Interviewer: The target is a tissue inhibitor of metalloproteinase from Flavobacteriaceae, possibly just one domain of it.

Target sequence: MKNAILILTLFFSIGSYACDCDGILTIEKAFKHSEKVFTGKIISIDPYNSKVYENGDETIEEYSNVKVKIEITNSFKGNSKKIIEIITGIGGGDCGYDFILGEEYLIFAYDNGIYTEKNDGIMETTICDGNGKMSDRKEWMNYLKKLK

Starting minibinder: SALNLKIVEMKLKKFSRQYEEIDRFLAEKGAKSPEAAAEGQAALEKVNADFEQFLDLLAEQIEKDLAQ

In silico complex, binder last:
Amino acid sequence: MKNAILILTLFFSIGSYACDCDGILTIEKAFKHSEKVFTGKIISIDPYNSKVYENGDETIEEYSNVKVKIEITNSFKGNSKKIIEIITGIGGGDCGYDFILGEEYLIFAYDNGIYTEKNDGIMETTICDGNGKMSDRKEWMNYLKKLK
Amino acid sequence: SALNLKIVEMKLKKFSRQYEEIDRFLAEKGAKSPEAAAEGQAALEKVNADFEQFLDLLAEQIEKDLAQ
């Protein structure tokens, strides 16, 4: 009984080792789906407690995500301060996007509810949302600049 | 001044947990079932690929830091 329950739990855990994105992403789909679209330089990446659950009378917090601060260089959608904070996963099966500190990216973000509570106003991003280094997004940047 | 060591530690702890889970699964189910052994091996290959990607990204961050 205990071994069967443990193994069933492990099967669910093992099944979460991969991130699978829906279909082919176009700039039009990424832009339409996002609440904020901007370019910016990554100025910090910090552990973030996005998940809280109960174990008996205890509330257990687990740091499974990251908070990314970005100094915005251009904004194409949504109102943003000079600095924005977004949440993503740490990578692998949680679909987190791996940012490099000090690098500039084109970023697509919205209140997805995958890492935090949906509709809590906290912007999130994943490897499925169209993010890329500026060097990898030249065509998409041309499209976005024409929209302004 | 330093690579974000908190994030590196957090990612290493996640990988360590994933390897422990797979190792335990292979020891308990993989030894008794060819299908479970194959499933555990596939999970191991995915985690290894993720770890290699982590090392590549870490190397890229270091190169960027040294170029400044």

Designer: The complexes are all computer models, so structures and binding outcomes alike are predictions rather than measurements.

Interviewer: Binder Lys14 lies against target Ile90, hydrogen-bonds to Gly91's backbone and forms a salt bridge with Asp94. Does K14Q leave binding unchanged?

Designer: No, predicted binding goes down. Glutamine keeps the hydrogen bond but loses the packing and the salt bridge, suggesting that lysine's length and charge matter.

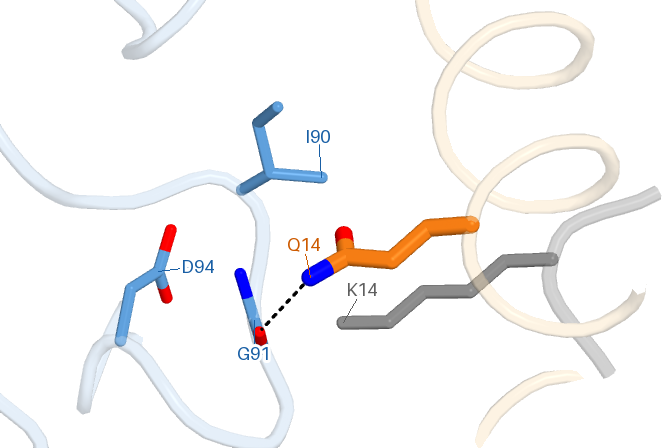
K14Q near target Ile90, Gly91 and Asp94, with the old side chain gray, the new one orange and target residues blue. Only one of the repeated predictions is pictured each time, with dashes for its possible hydrogen bonds; a bond that most other predictions lack is treated as absent in the text.

Interviewer: Binder Gln18 rests on target Tyr17. Judge Q18F: does binding drop?

Designer: Yes, in the prediction it drops, and no reliable bound arrangement emerges. Perhaps this spot needs something slimmer or more polar.

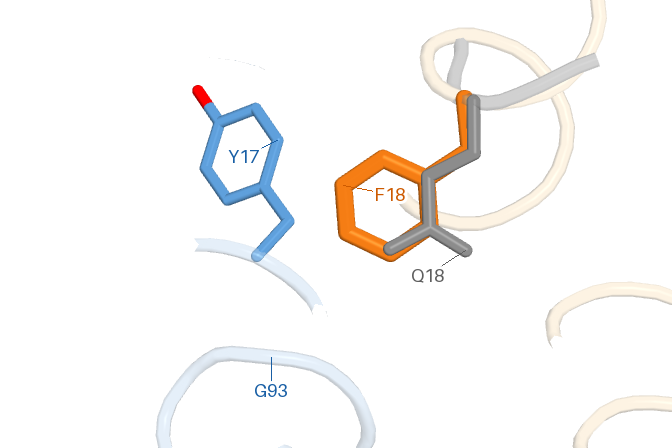
Q18F near target Tyr17 and Gly93.

Interviewer: Binder Lys11 touches target Ile90 and pairs with Asp98. How would binding shift with K11F?

Designer: It is predicted to weaken sharply, leaving the binder's placement uncertain. Phenylalanine cannot balance the aspartate's charge, a likely cause.

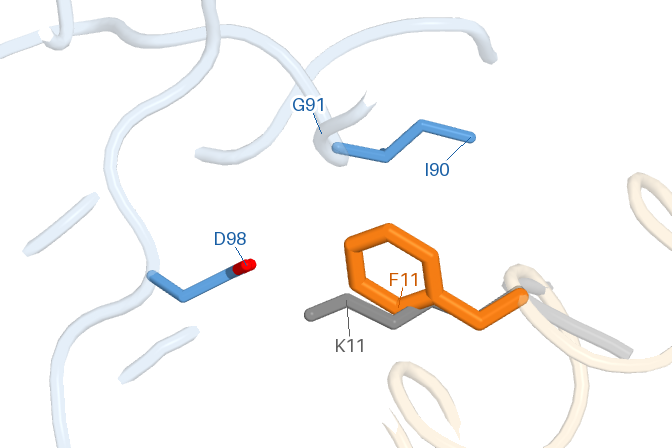
K11F overlaid on the earlier pose, near target Ile90, Gly91 and Asp98.

Interviewer: Binder Asp50 grazes target Tyr17, Gly92 and Gly93, while Glu60 contacts target Ile100 and Lys133. What would you anticipate from D50F+E60S?

Designer: A predicted improvement, making this the working design. Phe50 settles against target Ala18, Gly92 and Gly93, while Ser60 keeps Ile100 but loses the salt bridge to Lys133. Glycines leave backbone exposed, which plausibly suits a flat ring, though neither edit is tested alone.

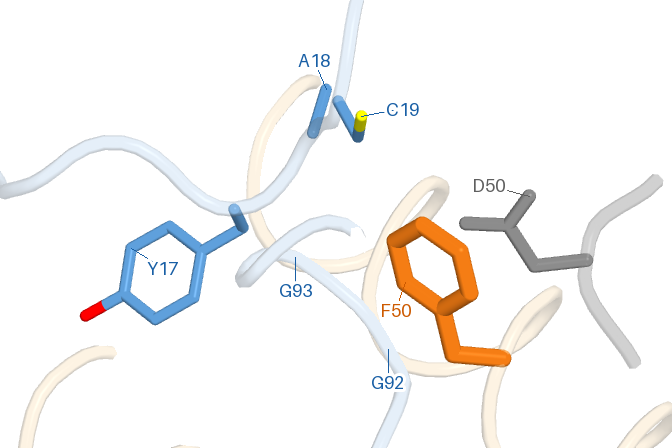
D50F near target Tyr17, Ala18, Cys19, Gly92 and Gly93.

Interviewer: Binder Glu20 has no lasting target contact, and Val47 leans on target Tyr17. Help me understand how E20S+V47L affects recognition.

Designer: Modelled recognition suffers. Ser20 stays clear of the target, and Leu47 only brushes Tyr17. Valine's shape may fit the ring better, but either edit could be responsible.

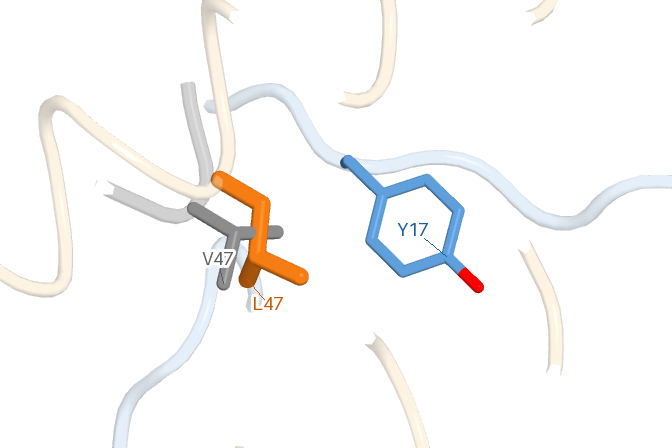
V47L beside target Tyr17.

Interviewer: Binder Lys11 now also hydrogen-bonds to target Ile90's backbone, and Glu21 hydrogen-bonds to target Tyr17. Does K11Y+E21D leave binding unchanged?

Designer: No, computed binding falls steeply, with no dependable docking. Losing the charge at binder position 11 could again be enough, though the shorter Asp21 may contribute.

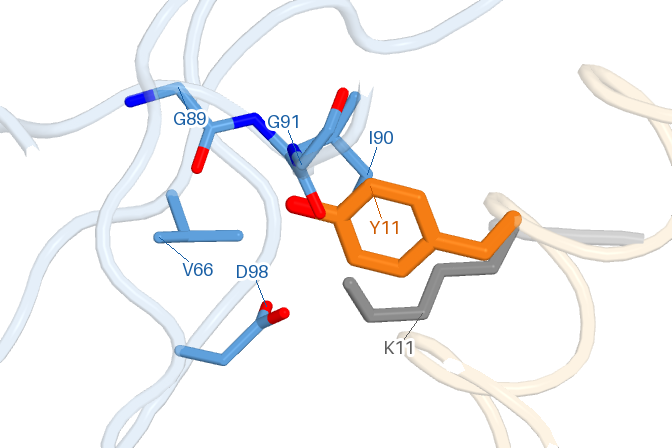
K11Y overlaid on the earlier pose, near target Val66, Gly89, Ile90, Gly91 and Asp98.

Interviewer: Binder Met10 nestles among target Pro47, Tyr63 and Ile90, and Glu21 bonds to target Tyr17. Judge M10F+E21W: does binding drop?

Designer: Yes, heavily in the model, which cannot place the binder with confidence. A rigid ring may not fit where flexible methionine does, or tryptophan may be a poor substitute for glutamate.

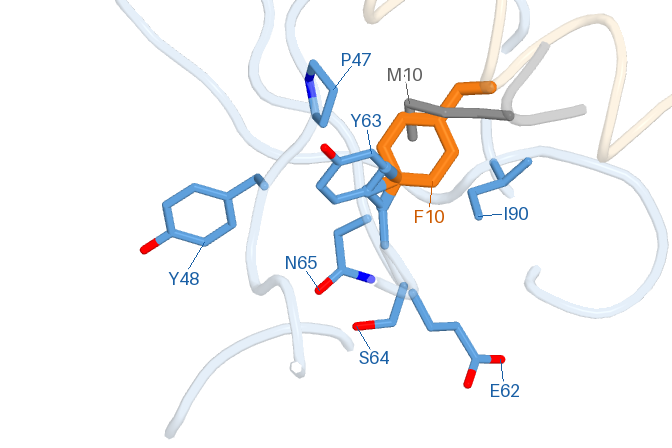
M10F near target Pro47, Tyr63, Ile90 and their neighbours.

Interviewer: Binder Lys6 lies on target Pro47, and Glu21 still has its bond to target Tyr17. How would binding shift with K6R+E21R?

Designer: It is expected to weaken greatly. Arg6 keeps the proline contact, but Arg21 hardly reaches Tyr17, and binder Glu39 loses touch with target Ile14. I suspect the missing hydrogen bond, without being able to separate the edits.

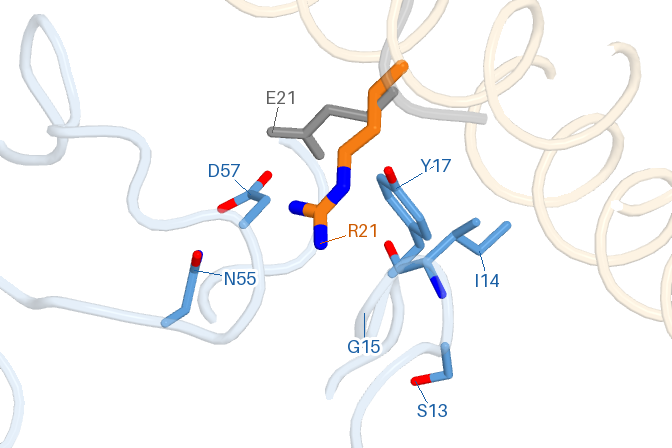
E21R near target Ile14, Tyr17, Asn55 and Asp57.

Interviewer: Binder Ala31, in the first helix, makes no regular target contact. What would you anticipate from A31P?

Designer: A predicted decline. Proline makes no contact either, but binder Lys46 slips off target Tyr17. Proline restricts the backbone and might shift the helices.

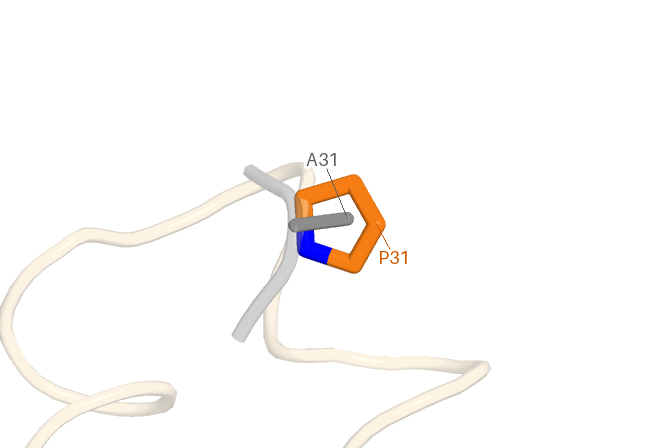
A31P, with no target residue close enough to draw.

Interviewer: Binder Lys14 engages target Ile90, Gly91 and Asp94, and Lys29 touches target Phe12. What does K14N+K29I do to recognition?

Designer: Predicted recognition suffers badly, and the binding position becomes uncertain. Asparagine is short and neutral, so this fits the glutamine result, although Ile29 may add to the loss.

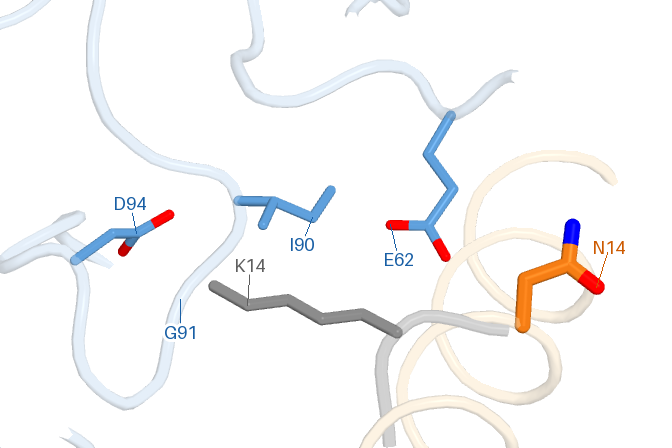
K14N overlaid on the earlier pose, near target Glu62, Ile90, Gly91 and Asp94.

Interviewer: Binder Ile7 sits against target Ile45, Asp46 and Pro47, and Ile22 against target Tyr17. Does I7F+I22M leave binding unchanged?

Designer: No, modelled binding goes far down, without a trustworthy pose. Phe7 might crowd the target's strand, but Met22 could share the blame.

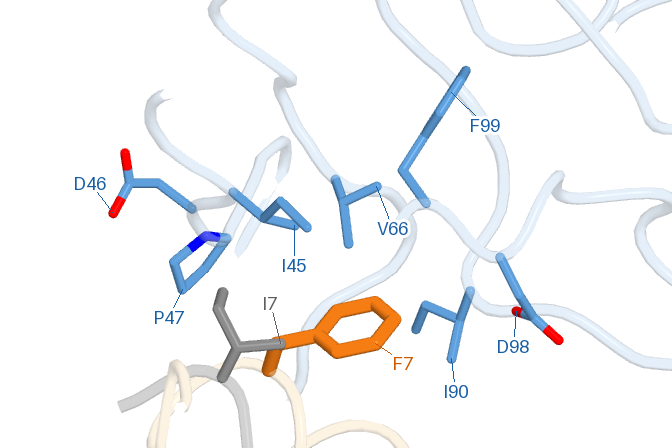
I7F near target Ile45, Asp46, Pro47 and surrounding residues.

Interviewer: Binder Gln53 has no stable target contact, while Leu57 covers target Asp98 and Ile100. Judge Q53E+L57Y: does binding drop?

Designer: No, predicted binding climbs, and both edits join the working design. Tyr57 covers the same residues. Binder Lys6 gains a salt bridge to target Asp46 and Met10 reaches target Val66, while Ile7 leaves Asp46 and Pro47. Glu53 sits near the like-charged Asp98, so tyrosine's broader surface seems the likelier help.

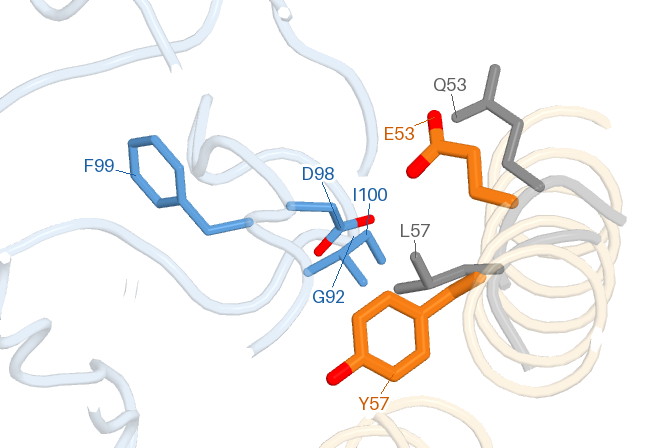
Q53E+L57Y near target Gly92, Asp98, Phe99 and Ile100.

Interviewer: Binder Lys14 now touches target Gly92 as well as Ile90, Gly91 and Asp94. How would binding shift with K14W?

Designer: It would probably weaken drastically, and the model finds no convincing placement. Small or large, every replacement so far lacks the positive charge, pointing to the Asp94 pairing.

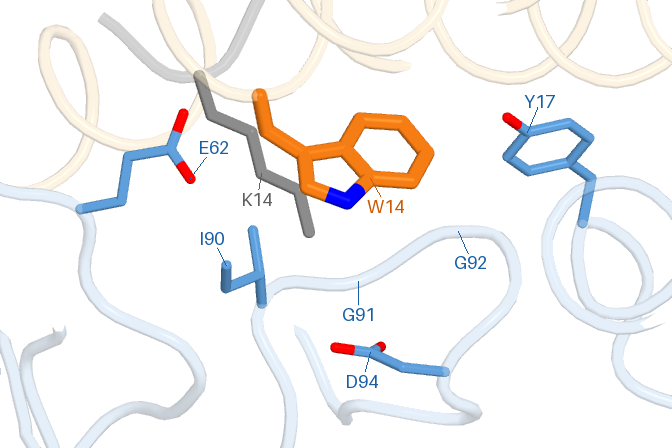
K14W near target Ile90, Gly91, Gly92 and Asp94.

Interviewer: Binder Ala2 skims target Ile100 and Leu101, and Tyr57 rests on target Asp98 and Ile100. What would you anticipate from A2T+Y57L?

Designer: A decline in predicted binding. Thr2 meets Leu101 and Leu57 keeps tyrosine's partners, but binder Met10 loses target Val66. That supports tyrosine's value, though Thr2 clouds the comparison.

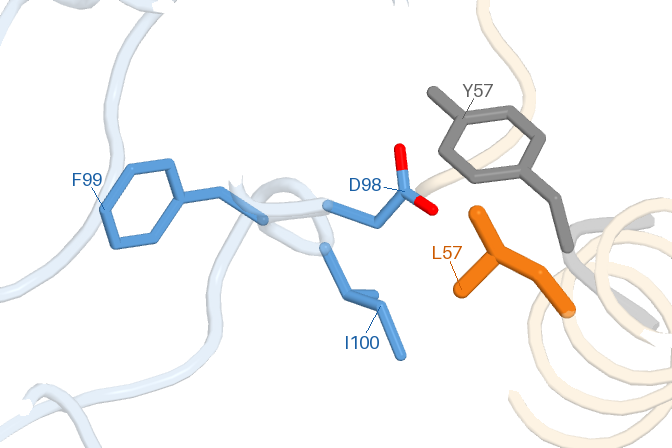
Y57L near target Asp98, Phe99 and Ile100.

Interviewer: Binder Ala43 contacts target Tyr17. Help me understand the effect of A43T on recognition.

Designer: Computed recognition improves, so Thr43 enters the working design. It still touches Tyr17, perhaps more snugly. Binder Ile7 regains target Pro47, but binder Lys6, Lys11 and Ile22 each give up a contact, so the contacts don't clearly explain the gain.

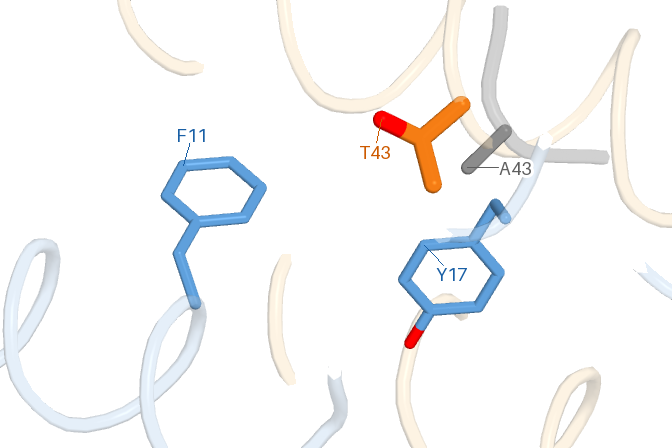
A43T near target Phe11 and Tyr17.

Interviewer: Binder Ala27 has no consistent target contact. Does A27K leave binding unchanged?

Designer: Yes, the prediction is about the same, presumably because lysine doesn't engage the target either. The working design keeps alanine.

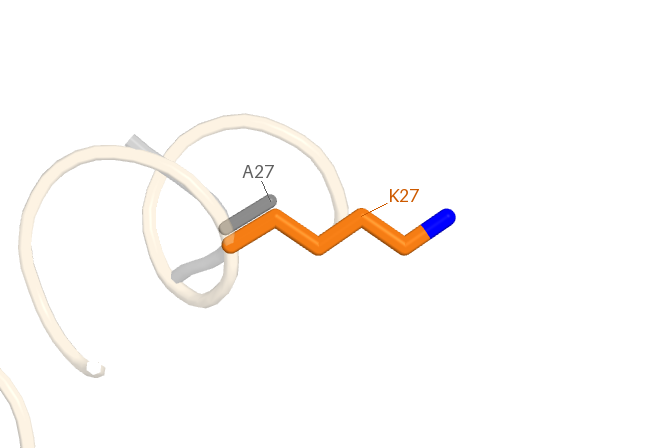
A27K, with no target residue close enough to draw.

Interviewer: Binder Gln41 also lacks a steady partner on the target. Judge Q41E: does binding drop?

Designer: No, predicted binding holds steady, and the edit isn't kept. Glu41 finds no partner, and binder Lys64 loses its salt bridge to target Glu103 at little apparent cost.

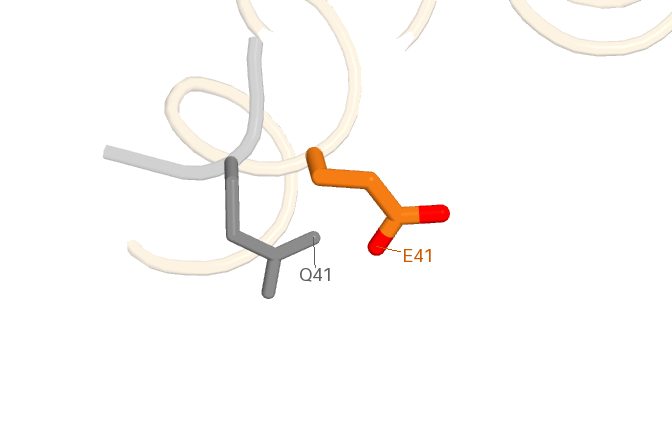
Q41E, with no target residue close enough to draw.

Interviewer: Binder Lys11 bonds to target Ile90's backbone and pairs with Asp98. How would binding shift with K11G?

Designer: It is predicted to weaken severely, with no secure pose. Glycine fares as poorly as the aromatics, so lost lysine interactions explain the pattern better than crowding does.

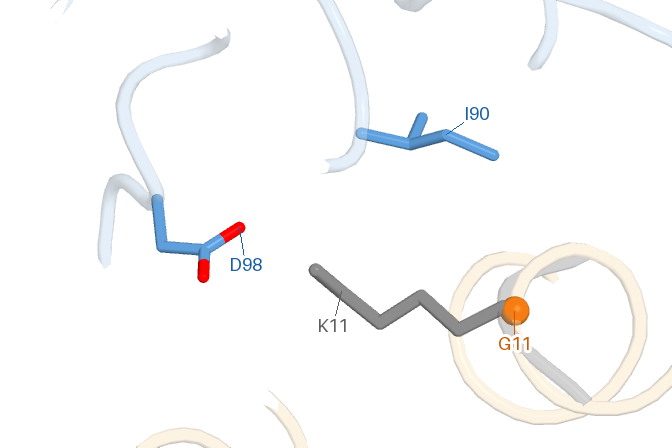
K11G overlaid on the earlier pose, near target Ile90 and Asp98.

Interviewer: Which design comes out best?

Designer: The one carrying A43T+D50F+Q53E+L57Y+E60S, predicted to bind far better than the start, with a confidently modelled interface.

Its sequence is: SALNLKIVEMKLKKFSRQYEEIDRFLAEKGAKSPEAAAEGQATLEKVNAFFEEFLDYLASQIEKDLAQ

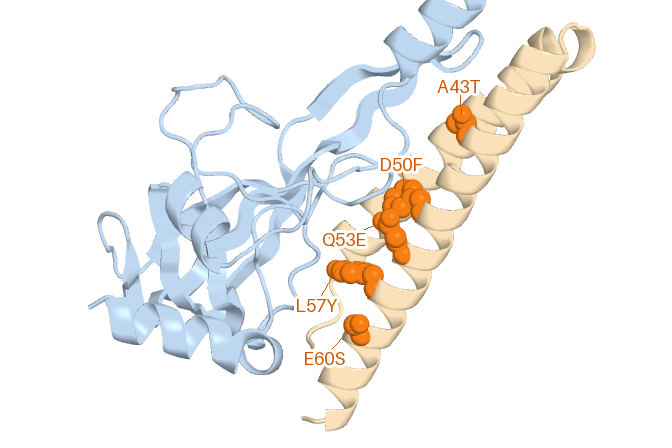
The final complex, with the target pale blue, the binder pale orange and side chains that differ from the start as orange spheres.

Interviewer: What does this target want from a binder?

Designer: Above all, the predictions favor lysines at binder positions 11 and 14, which pair with target Asp98 and Asp94 and hydrogen-bond to the backbone of the neighbouring loop. Beside them, nonaromatic Ile7 and Met10 cover the patch around target Pro47. Target Tyr17 appears to suit compact Thr43 and Val47, alongside polar Gln18 and Glu21. Aromatics look useful at binder position 50, over the target's glycines, and at 57, against Asp98, though each arrived with another edit. At the edge, binder Arg17 pairs with target Glu62, and Glu20 and Arg24 bond to target Asn55.

The predictions argue against replacing either key lysine, or putting phenylalanine at binder position 18 or proline at 31. Less certainly, since those edits came in pairs, they disfavor rings at 7 and 10 and changes to Glu21 or Val47.